# Side-chain edits at an antibody interface with YcgZ

A largely helical surface that places exposed nonpolar side chains beside charged ones poses a chemical problem: a binder must cover the former while compensating the latter for any water it displaces. The site considered here belongs to YcgZ, a two-component-system connector protein from Erwiniaceae, and the binder is an antibody Fv. All structures and binding effects described below are computed predictions rather than measurements.

Target sequence, possibly a single domain: MRNNTAGNPEAVNSSVTRLIMTSTPTQQETLGEIVVEILSAGKTLNRKSLCMSLLARADRASSAEVEQHYQKLIGLLLR

Starting design: VH: EVQLVQSGAEVKKPGSSVKVSCKASGYTFTDYYMHWVRQAPGQGLEWIGYIRIRDGLTKYAQKFQGRVTLTSDKSTSTAYMELSSLRSEDTAVYYCARQLSLEHGMDVWGQGTTVTVSS VL: DIQMTQSPSSLSASVGDRVTITCRASEHVLFLFSWYQQKPGKVPKLLIYNADNLEEGVPSRFSGSGSGTDFTLTISSLQPEDVATYYCQHSLLFSITFGQGTRLEIK

Backbone model:
């Protein structure tokens, strides 16, 4: 499966880039995935559905760093 | 039948440590978070922290950071809370409580362990 | 940290009354809010999670509402077994804070 992270450089070594990219996704990448996931499931896109998706991902987070990534995104929903 | 059974009451001196156990049965221990909550005599509930059992990830209330350690033993389905540098204001009933996911509440509580800190 | 303030601190009501307990968060907590019941001499019991979701096995006379900063627990028709202290709780930003509790008694 291709990595198509259009918001970041695409010209780097693919193996190293994927390891780096998968260990520290951007906020834009995570929110984009969640929005597509919600809309593709036929669900209403709103603060609640975004928050529920972020919480579910935090439940599965592999480290405190990844959990904190989702926590910061939930913080954006407060604005 | 889902149960959380905690260790017995403890009487401790100031400056010492206490380790409370919480043995889970009747469900898949590794699917849940385990929270610790205390209640001082005549007072309300105070959250201490949680441990995600499947991988040991912890989060502590800032008040307890540096004094509390949450651990678990998957082979015995037992969670532990250790609180160090005890003071008289740590006198309380300490509860363990399970949580399925961050989207749910703490649905099953242990019976509580009374910890008394006195000089 | 986010503070949770419950109102009233205590109340007495008659069997069959509609009872309302409120909780205010010092900051916006979205819908990440729960209610617990603690009967005298017993451990806490989850009633409501995510502001308005009734926990399985909890009587339908209990309901929750609100979002943001103001949350309400309602008992539509008070029963004798509802004598307890009720606690609100938020879980925003993976931290948890309980309100100070509301003691409910039967007249």
């Amino acid at each position: 499966m291709r990595n198509n992270t259009a918001g970041n450089p695409e010209a780097v070594n693919s193996s190293v880039t994927r390891l780096i990219m998968t260990s520290t996704p951007t906020q834009q990448e995570t929110l984009g995935e969640i929005v597509v996931e919600i809309l593709s499931a036929g669900k209403t896109l709103n603060r609640k559905s975004l928050c529920m998706s972020l919480l579910a991902r935090a439940d599965r987070a592999s480290s405190a760093e990844v959990e904190q990534h989702y926590q910061k995104l939930i913080g954006l929903l407060l604005r | 039948e889902v149960q959380l059974v905690q260790s017995g009451a403890e009487v401790k001196k100031p400056g010492s440590s206490v380790k409370v156990s919480c043995k889970a049965s009747g469900y898949t221990f590794t699917d849940y978070y385990m929270h610790w909550v205390r209640q001082a005599p005549g007072q309300g509930l105070e959250w201490i922290g949680y441990i995600r059992i499947r991988d040991g990830l912890t989060k502590y209330a800032q008040k307890f950071q540096g004094r509390v350690t949450l651990t678990s033993d998957k082979s015995t389905s037992t969670a532990y809370m250790e609180l160090s540098s005890l003071r008289s204001e740590d006198t309380a009933v300490y509860y363990c409580a399970r949580q399925l996911s961050l989207e749910h509440g703490m649905d099953v509580w242990g019976q509580g362990t009374t910890v008394t800190v006195s000089s | 940290d986010i503070q949770m303030t419950q109102s009233p601190s205590s109340l007495s009501a008659s069997v069959g009354d509609r009872v309302t307990i409120t909780c205010r968060a010092s900051e916006h907590v979205l819908f990440l809010f729960s209610w617990y019941q603690q009967k005298p001499g017993k451990v806490p019991k989850l009633l409501i999670y995510n502001a308005d979701n009734l926990e399985e096995g909890v009587p339908s006379r209990f309901s929750g509402s609100g979002s943001g900063t103001d949350f309400t627990l309602t008992i539509s028709s008070l029963q004798p077994e509802d004598v307890a202290t009720y606690y609100c709780q938020h879980s925003l930003l993976f931290s948890i804070t309980f309100g100070q509790g509301t003691r409910l008694e039967i007249k």

Numbering is sequential along each chain. Binder residues carry the prefix VH or VL, and unprefixed residues belong to the target. Each variant is built on and compared with the baseline, the best design so far.

## 1. VH D55G and VH L102D

This variant combines D to G at VH position 55 with L to D at VH position 102. In CDR-H2, VH D55 grazes A61 and S62. In CDR-H3, VH L102 rests against L55, A58 and D59, and its backbone hydrogen-bonds to D59.

The pair is far inferior by the score and is discarded. No reliable bound arrangement emerges. A carboxylate beside D59 could be repelled, but neither edit is tested alone.

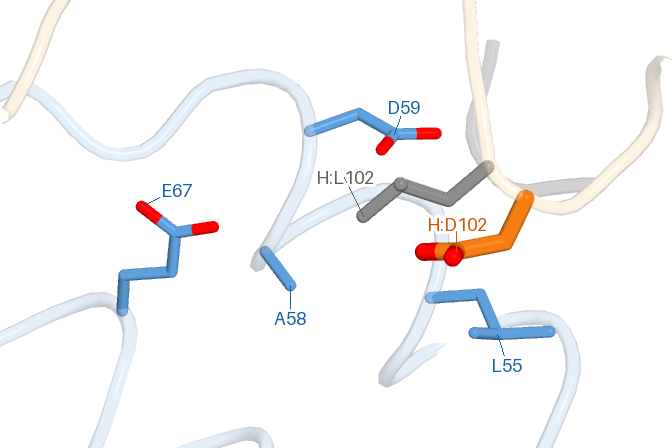
VH L102D beside L55, A58, D59 and E67, with the old side chain gray, the new one orange and target residues blue. Each close-up shows one of several predicted models, with close polar atoms joined by dashes; some don't hold up in repeat predictions, and the text doesn't count them.

## 2. VL F31E

The edit F to E at VL position 31 replaces a CDR-L1 ring touching K48, C51 and M52. By the score the variant is comparable, and the baseline stands. Glutamate forms a salt bridge with K48, which may offset the lost nonpolar contact.

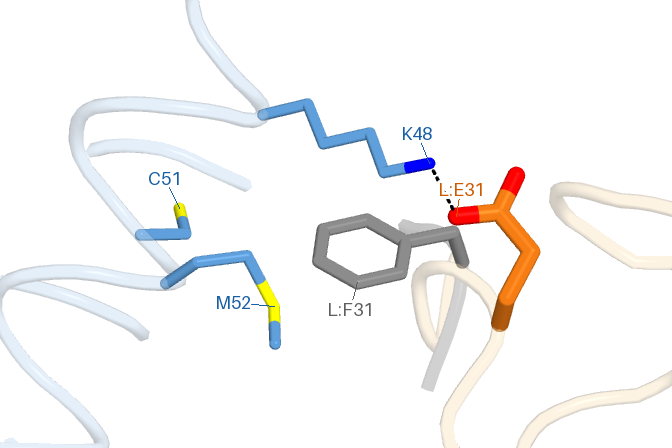
VL F31E with target K48, C51 and M52.

## 3. VH E103R

In CDR-H3, the edit is E to R at VH position 103. The glutamate contacts M52 and L55 and hydrogen-bonds to the A56 backbone, close to the similarly charged D59.

Superior by the score, this variant becomes the baseline. Arginine lies against M52, L55 and A56 and forms a salt bridge with D59. The gain probably reflects relief of charge repulsion while the nonpolar patch stays covered.

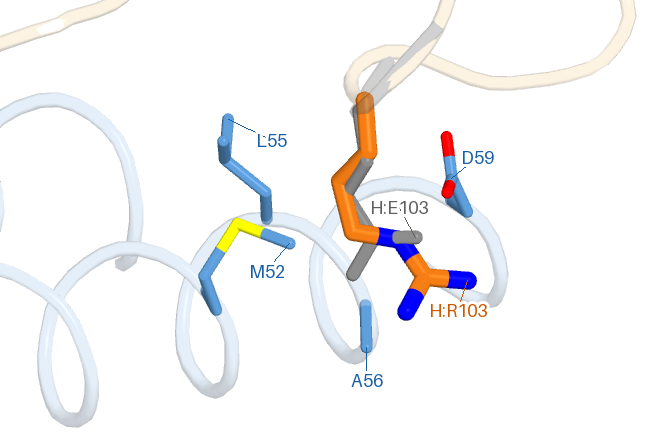
VH E103R with target M52, L55, A56 and D59.

## 4. VH Y33W

VH Y33, in CDR-H1, hydrogen-bonds to D59. Changing Y to W at this position is inferior by the score, so tyrosine stays. Tryptophan only brushes D59 and E67, suggesting that a larger ring cannot replace the hydroxyl's bond.

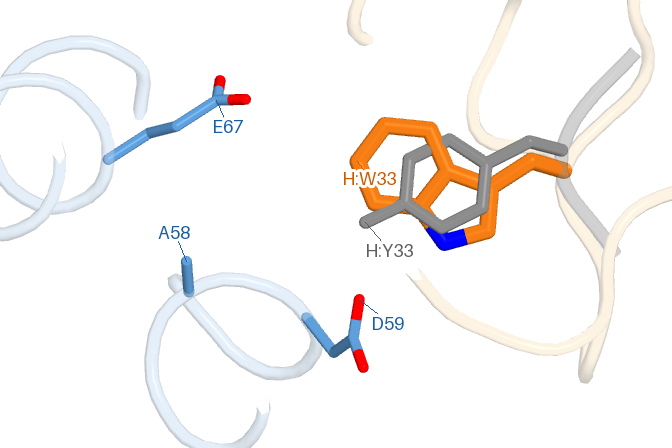
VH Y33W near target A58, D59 and E67.

## 5. VH L102P

The edit L to P at VH position 102 replaces the leucine that covers L55, A58 and D59 and bonds to D59 through its backbone. The result is inferior by the score and is dropped. Proline still meets L55 and D59 but loses A58 and the hydrogen bond. Its lack of a backbone NH is a likely cause, and a new salt bridge from VH R54 to D59 evidently does not compensate.

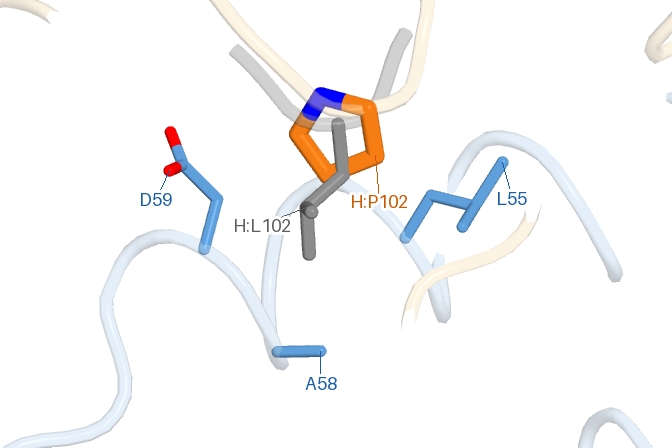
VH L102P with target L55, A58 and D59.

## 6. VH L57K

In CDR-H2, L to K at VH position 57 alters a contact with A64. The variant is about level by the score and is not adopted. Lysine skims A64 and E67, and VH Y50 loses its hydrogen bond to E67, so these interactions appear to matter little.

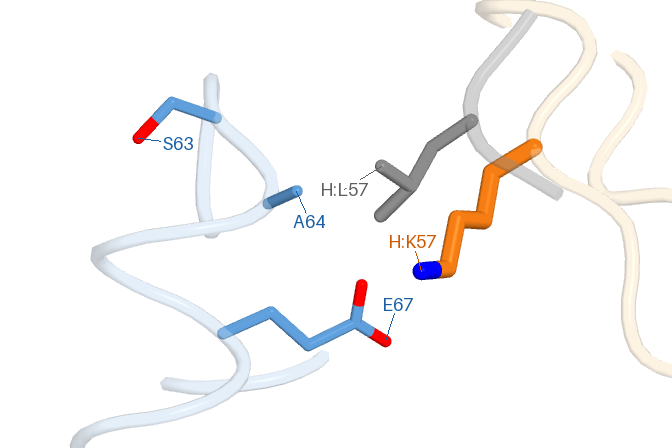
VH L57K near target S63, A64 and E67.

## 7. VL F31M

With F to M at VL position 31, a flexible chain replaces the ring against K48, C51 and M52. This proves inferior by the score, and phenylalanine is retained. Methionine scarcely reaches K48, apparently giving up the ring's coverage without the compensating salt bridge that glutamate makes.

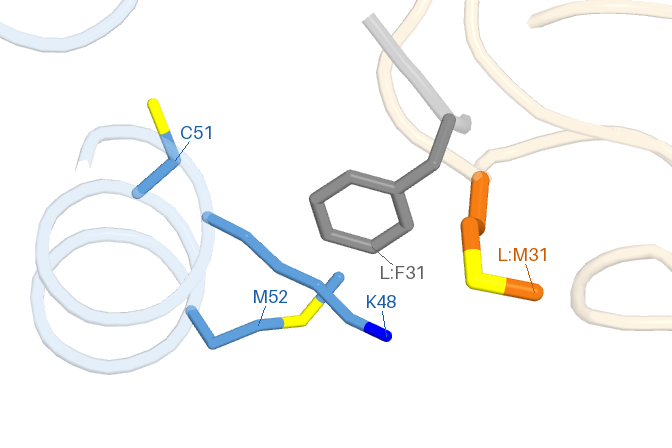
VL F31M with target K48, C51 and M52.

## 8. VL F94Y

The edit F to Y at VL position 94 adds a hydroxyl to a CDR-L3 ring that contacts L55, A58, E67 and Q71 in the baseline. The two designs are roughly equivalent by the score, leaving the baseline in place. Tyrosine keeps only E67 and Q71. New contacts elsewhere, VH R54 with R60 and VL L93 with G75, may balance the losses.

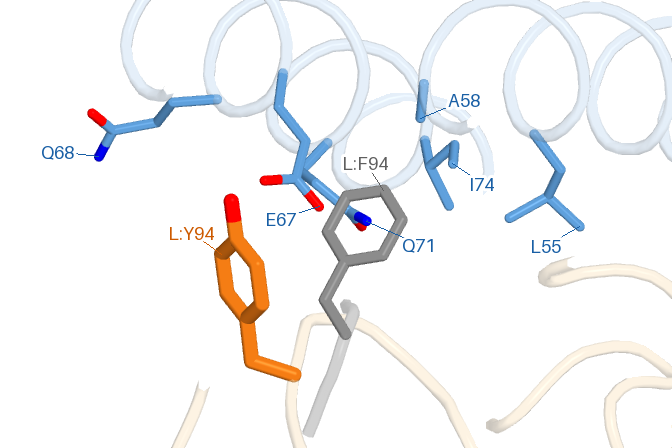
VL F94Y among target L55, A58, E67, Q68, Q71 and I74.

## 9. VH R52G and VL L93Q

Here R to G at VH position 52 accompanies L to Q at VL position 93. The CDR-H2 arginine hydrogen-bonds to the backbone of A58, D59 and A61. The CDR-L3 leucine touches Q71 and bonds to it through its own backbone.

By the score the combination is far inferior, and neither edit is kept. The complex cannot be modelled with confidence. Glycine cannot supply the arginine's bonds, although the effects of the two edits are not separable.

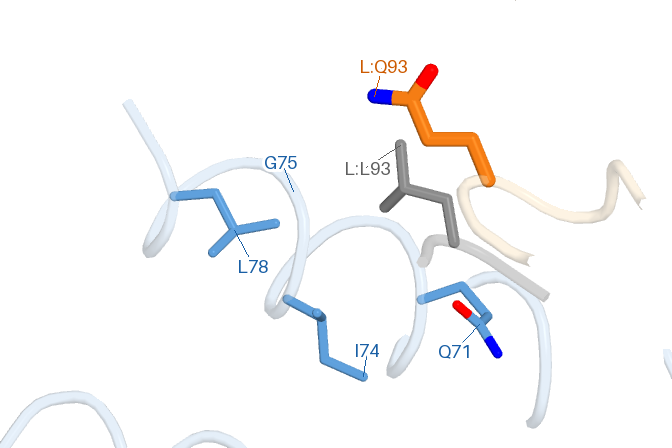
VL L93Q with target Q71, I74, G75 and L78.

## 10. VH R52V

A single edit, R to V at VH position 52, replaces the same donor to the A58, D59 and A61 backbone. The variant is far inferior by the score and is set aside. Valine makes no persistent target contact, and VL F94 loses A58 and E67. A short nonpolar group presumably leaves the carbonyls at this helix end without a binder partner.

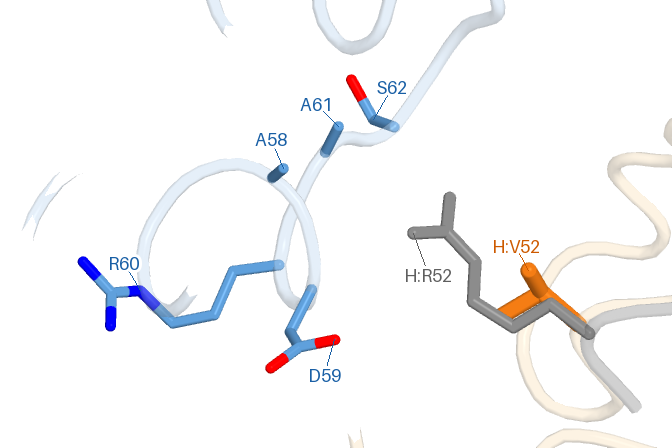
VH R52V beside target A58, D59, R60, A61 and S62.

## 11. VH R52K

Changing R to K at VH position 52 substitutes an amine for the guanidinium that bonds to the A58, D59 and A61 backbone. This is superior by the score and is carried forward.

Lysine preserves those bonds, lies against D59 and adds a salt bridge with E67. Meanwhile VH D55 gains contact with S62, and VH Y50 loses its bond to E67. The carbonyls at a helix C-terminus generally favor a cation, and the compact ammonium group may fit them better.

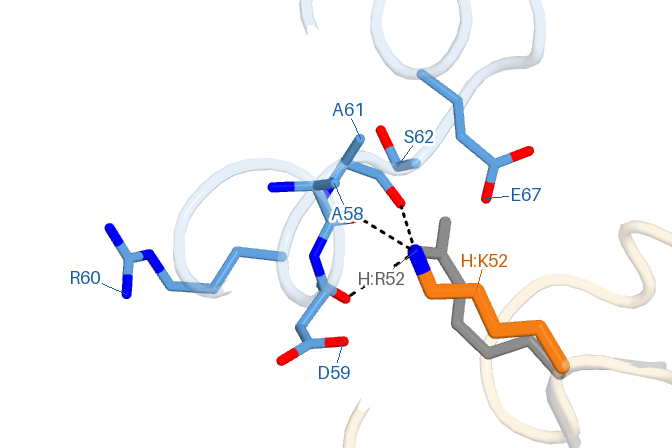
VH R52K with target A58 through S62 and E67.

## 12. VL L32Y

In CDR-L1, L to Y at VL position 32 enlarges a residue resting on target L55. The outcome is far inferior by the score, so leucine remains. Tyrosine reaches both M52 and L55, but VL F31 loses C51, and E67 trades its salt bridge with VH K52 for a bond to VH Y50. The bulkier ring may shift the surrounding interface.

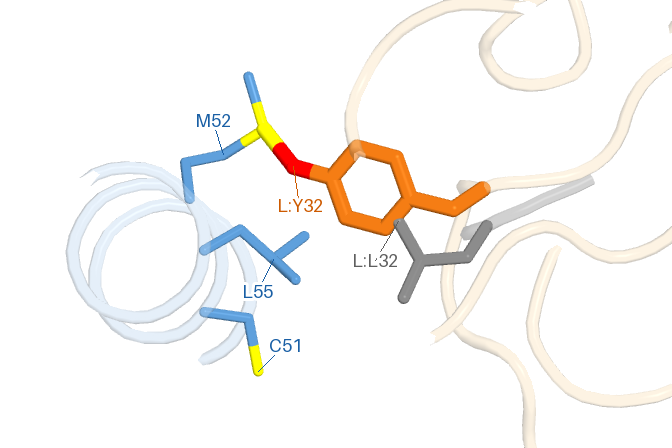
VL L32Y near target C51, M52 and L55.

## 13. VL L30V

VL L30, also in CDR-L1, spans R47, C51 and L78. The edit L to V at this position is far inferior by the score and is not retained. Valine keeps R47 and L78 but misses C51. Shorter reach is a plausible cause, though this small contact change hardly explains so large an effect.

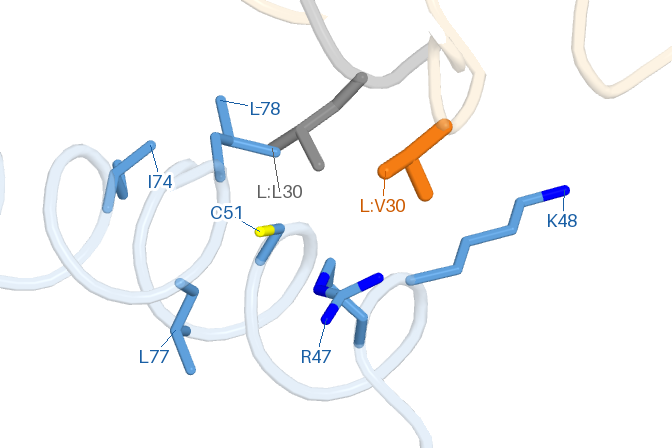
VL L30V among target R47, K48, C51, I74, L77 and L78.

## 14. VH K52I and VL F94L

This variant pairs K to I at VH position 52 with F to L at VL position 94. The lysine bonds to the A58, D59 and A61 backbone and pairs with E67, while the phenylalanine contacts A58, E67 and Q71.

Far inferior by the score, it leaves the baseline unchanged and yields no dependable binding geometry. Loss of the donor would agree with the valine result at VH position 52, but the VL edit may also contribute.

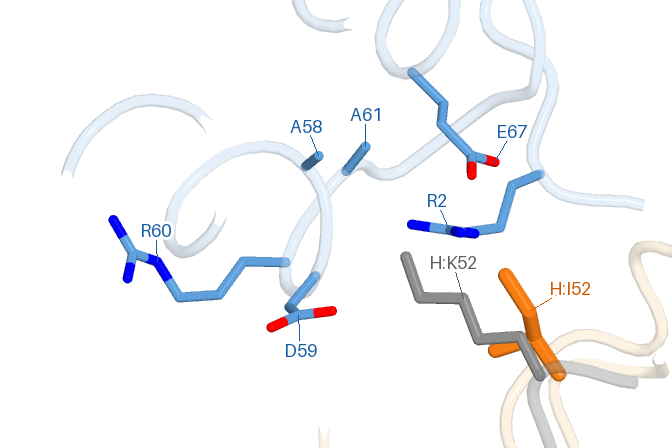
VH K52I with target R2, A58 through A61, and E67.

## 15. VH Y33K

The edit Y to K at VH position 33 puts a cation in place of the tyrosine bonded to D59. By the score it is inferior, and tyrosine is kept. Lysine forms a salt bridge with D59, while VH R103 loses contact with A56. Together with the tryptophan result, this suggests a preference for a hydroxyl held in place by a rigid ring.

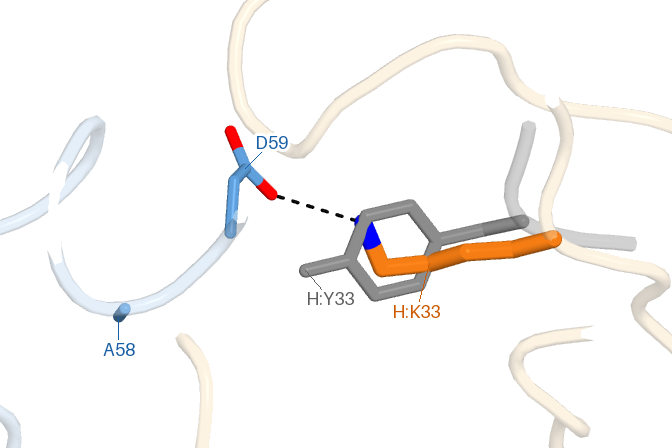
VH Y33K beside target A58 and D59.

## 16. VL L30R

With L to R at VL position 30, a charged side chain replaces the leucine touching R47, C51 and L78. The variant is far inferior by the score and is rejected. Of these partners arginine retains only R47, bringing like charges together. Repulsion and lost nonpolar contact, including C51 as with valine, probably both contribute.

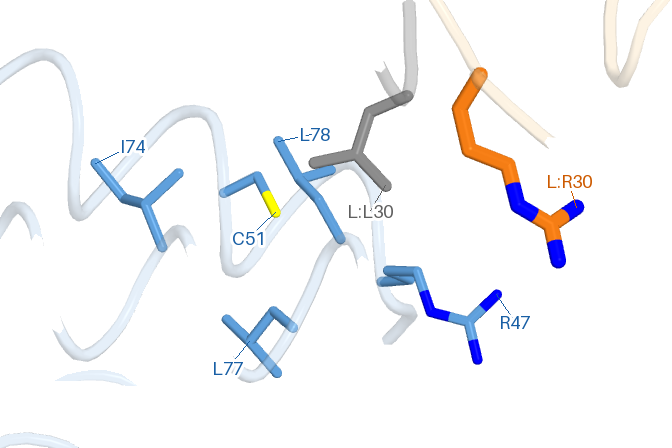
VL L30R among target R47, C51, I74, L77 and L78.

## 17. VH R103L and VL L92A

The edits are R to L at VH position 103 and L to A at VL position 92. The arginine contacts M52, L55 and A56 and pairs with D59, and the CDR-L3 leucine touches L78.

The combination is superior by the score and becomes the baseline. VH L103 covers M52 and L55, while VL A92 makes only marginal contact with L78. VL L93 now leans on L78 instead of Q71, VL F94 gains I74, and VH K52 loses its salt bridge with E67. Better nonpolar fit may outweigh the lost ion pairs, but neither edit can be credited alone.

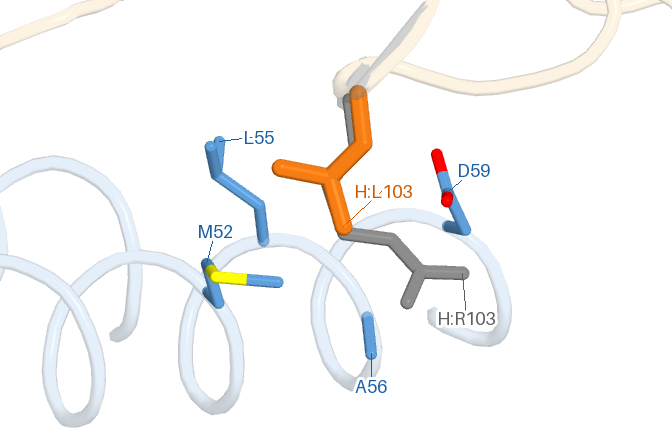
VH R103L with target M52, L55, A56 and D59.

## Resulting design

The best design overall is variant 17, which carries VH R52K, VH E103L and VL L92A relative to the start. It is far superior to the starting design by the score, and its interface is predicted with confidence.

Final sequences: VH: EVQLVQSGAEVKKPGSSVKVSCKASGYTFTDYYMHWVRQAPGQGLEWIGYIKIRDGLTKYAQKFQGRVTLTSDKSTSTAYMELSSLRSEDTAVYYCARQLSLLHGMDVWGQGTTVTVSS VL: DIQMTQSPSSLSASVGDRVTITCRASEHVLFLFSWYQQKPGKVPKLLIYNADNLEEGVPSRFSGSGSGTDFTLTISSLQPEDVATYYCQHSALFSITFGQGTRLEIK

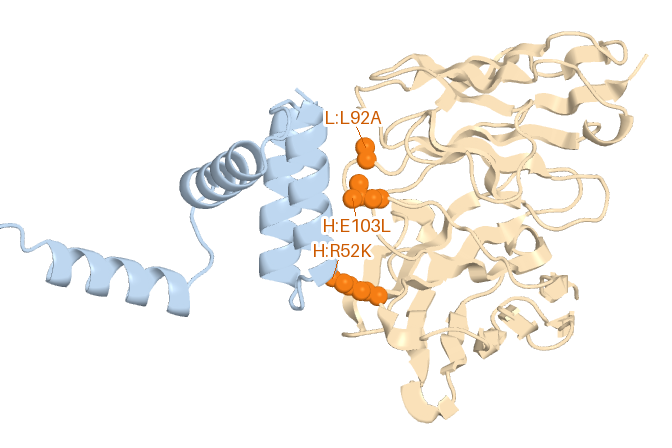
The whole final complex, with the target pale blue, the binder pale orange and side chains that differ from the start as orange spheres.

## What the predictions favor

Around target D59, the predictions favor well-placed hydrogen-bond donors. VH position 52 calls for a long cation, with lysine preferred to arginine, reaching the backbone of A58, D59 and A61. Tyrosine at VH position 33 and the backbone NH of VH L102 engage D59 itself.

Across target C51, M52, L55, I74 and L78, they favor nonpolar groups of matched size: leucine at VL positions 30 and 32, phenylalanine at VL position 31, where glutamate is tolerated, and an aromatic ring at VL position 94. VH position 103 does better with arginine than with glutamate, and better again with leucine when VL A92 accompanies it.

The changes to avoid are like charges beside D59 or R47, nonpolar residues at VH position 52, tryptophan or lysine at VH position 33, and proline at VH position 102. In CDR-L1, valine at VL position 30, methionine at 31 and tyrosine at 32 are also disfavored. An added salt bridge does not by itself ensure stronger predicted binding.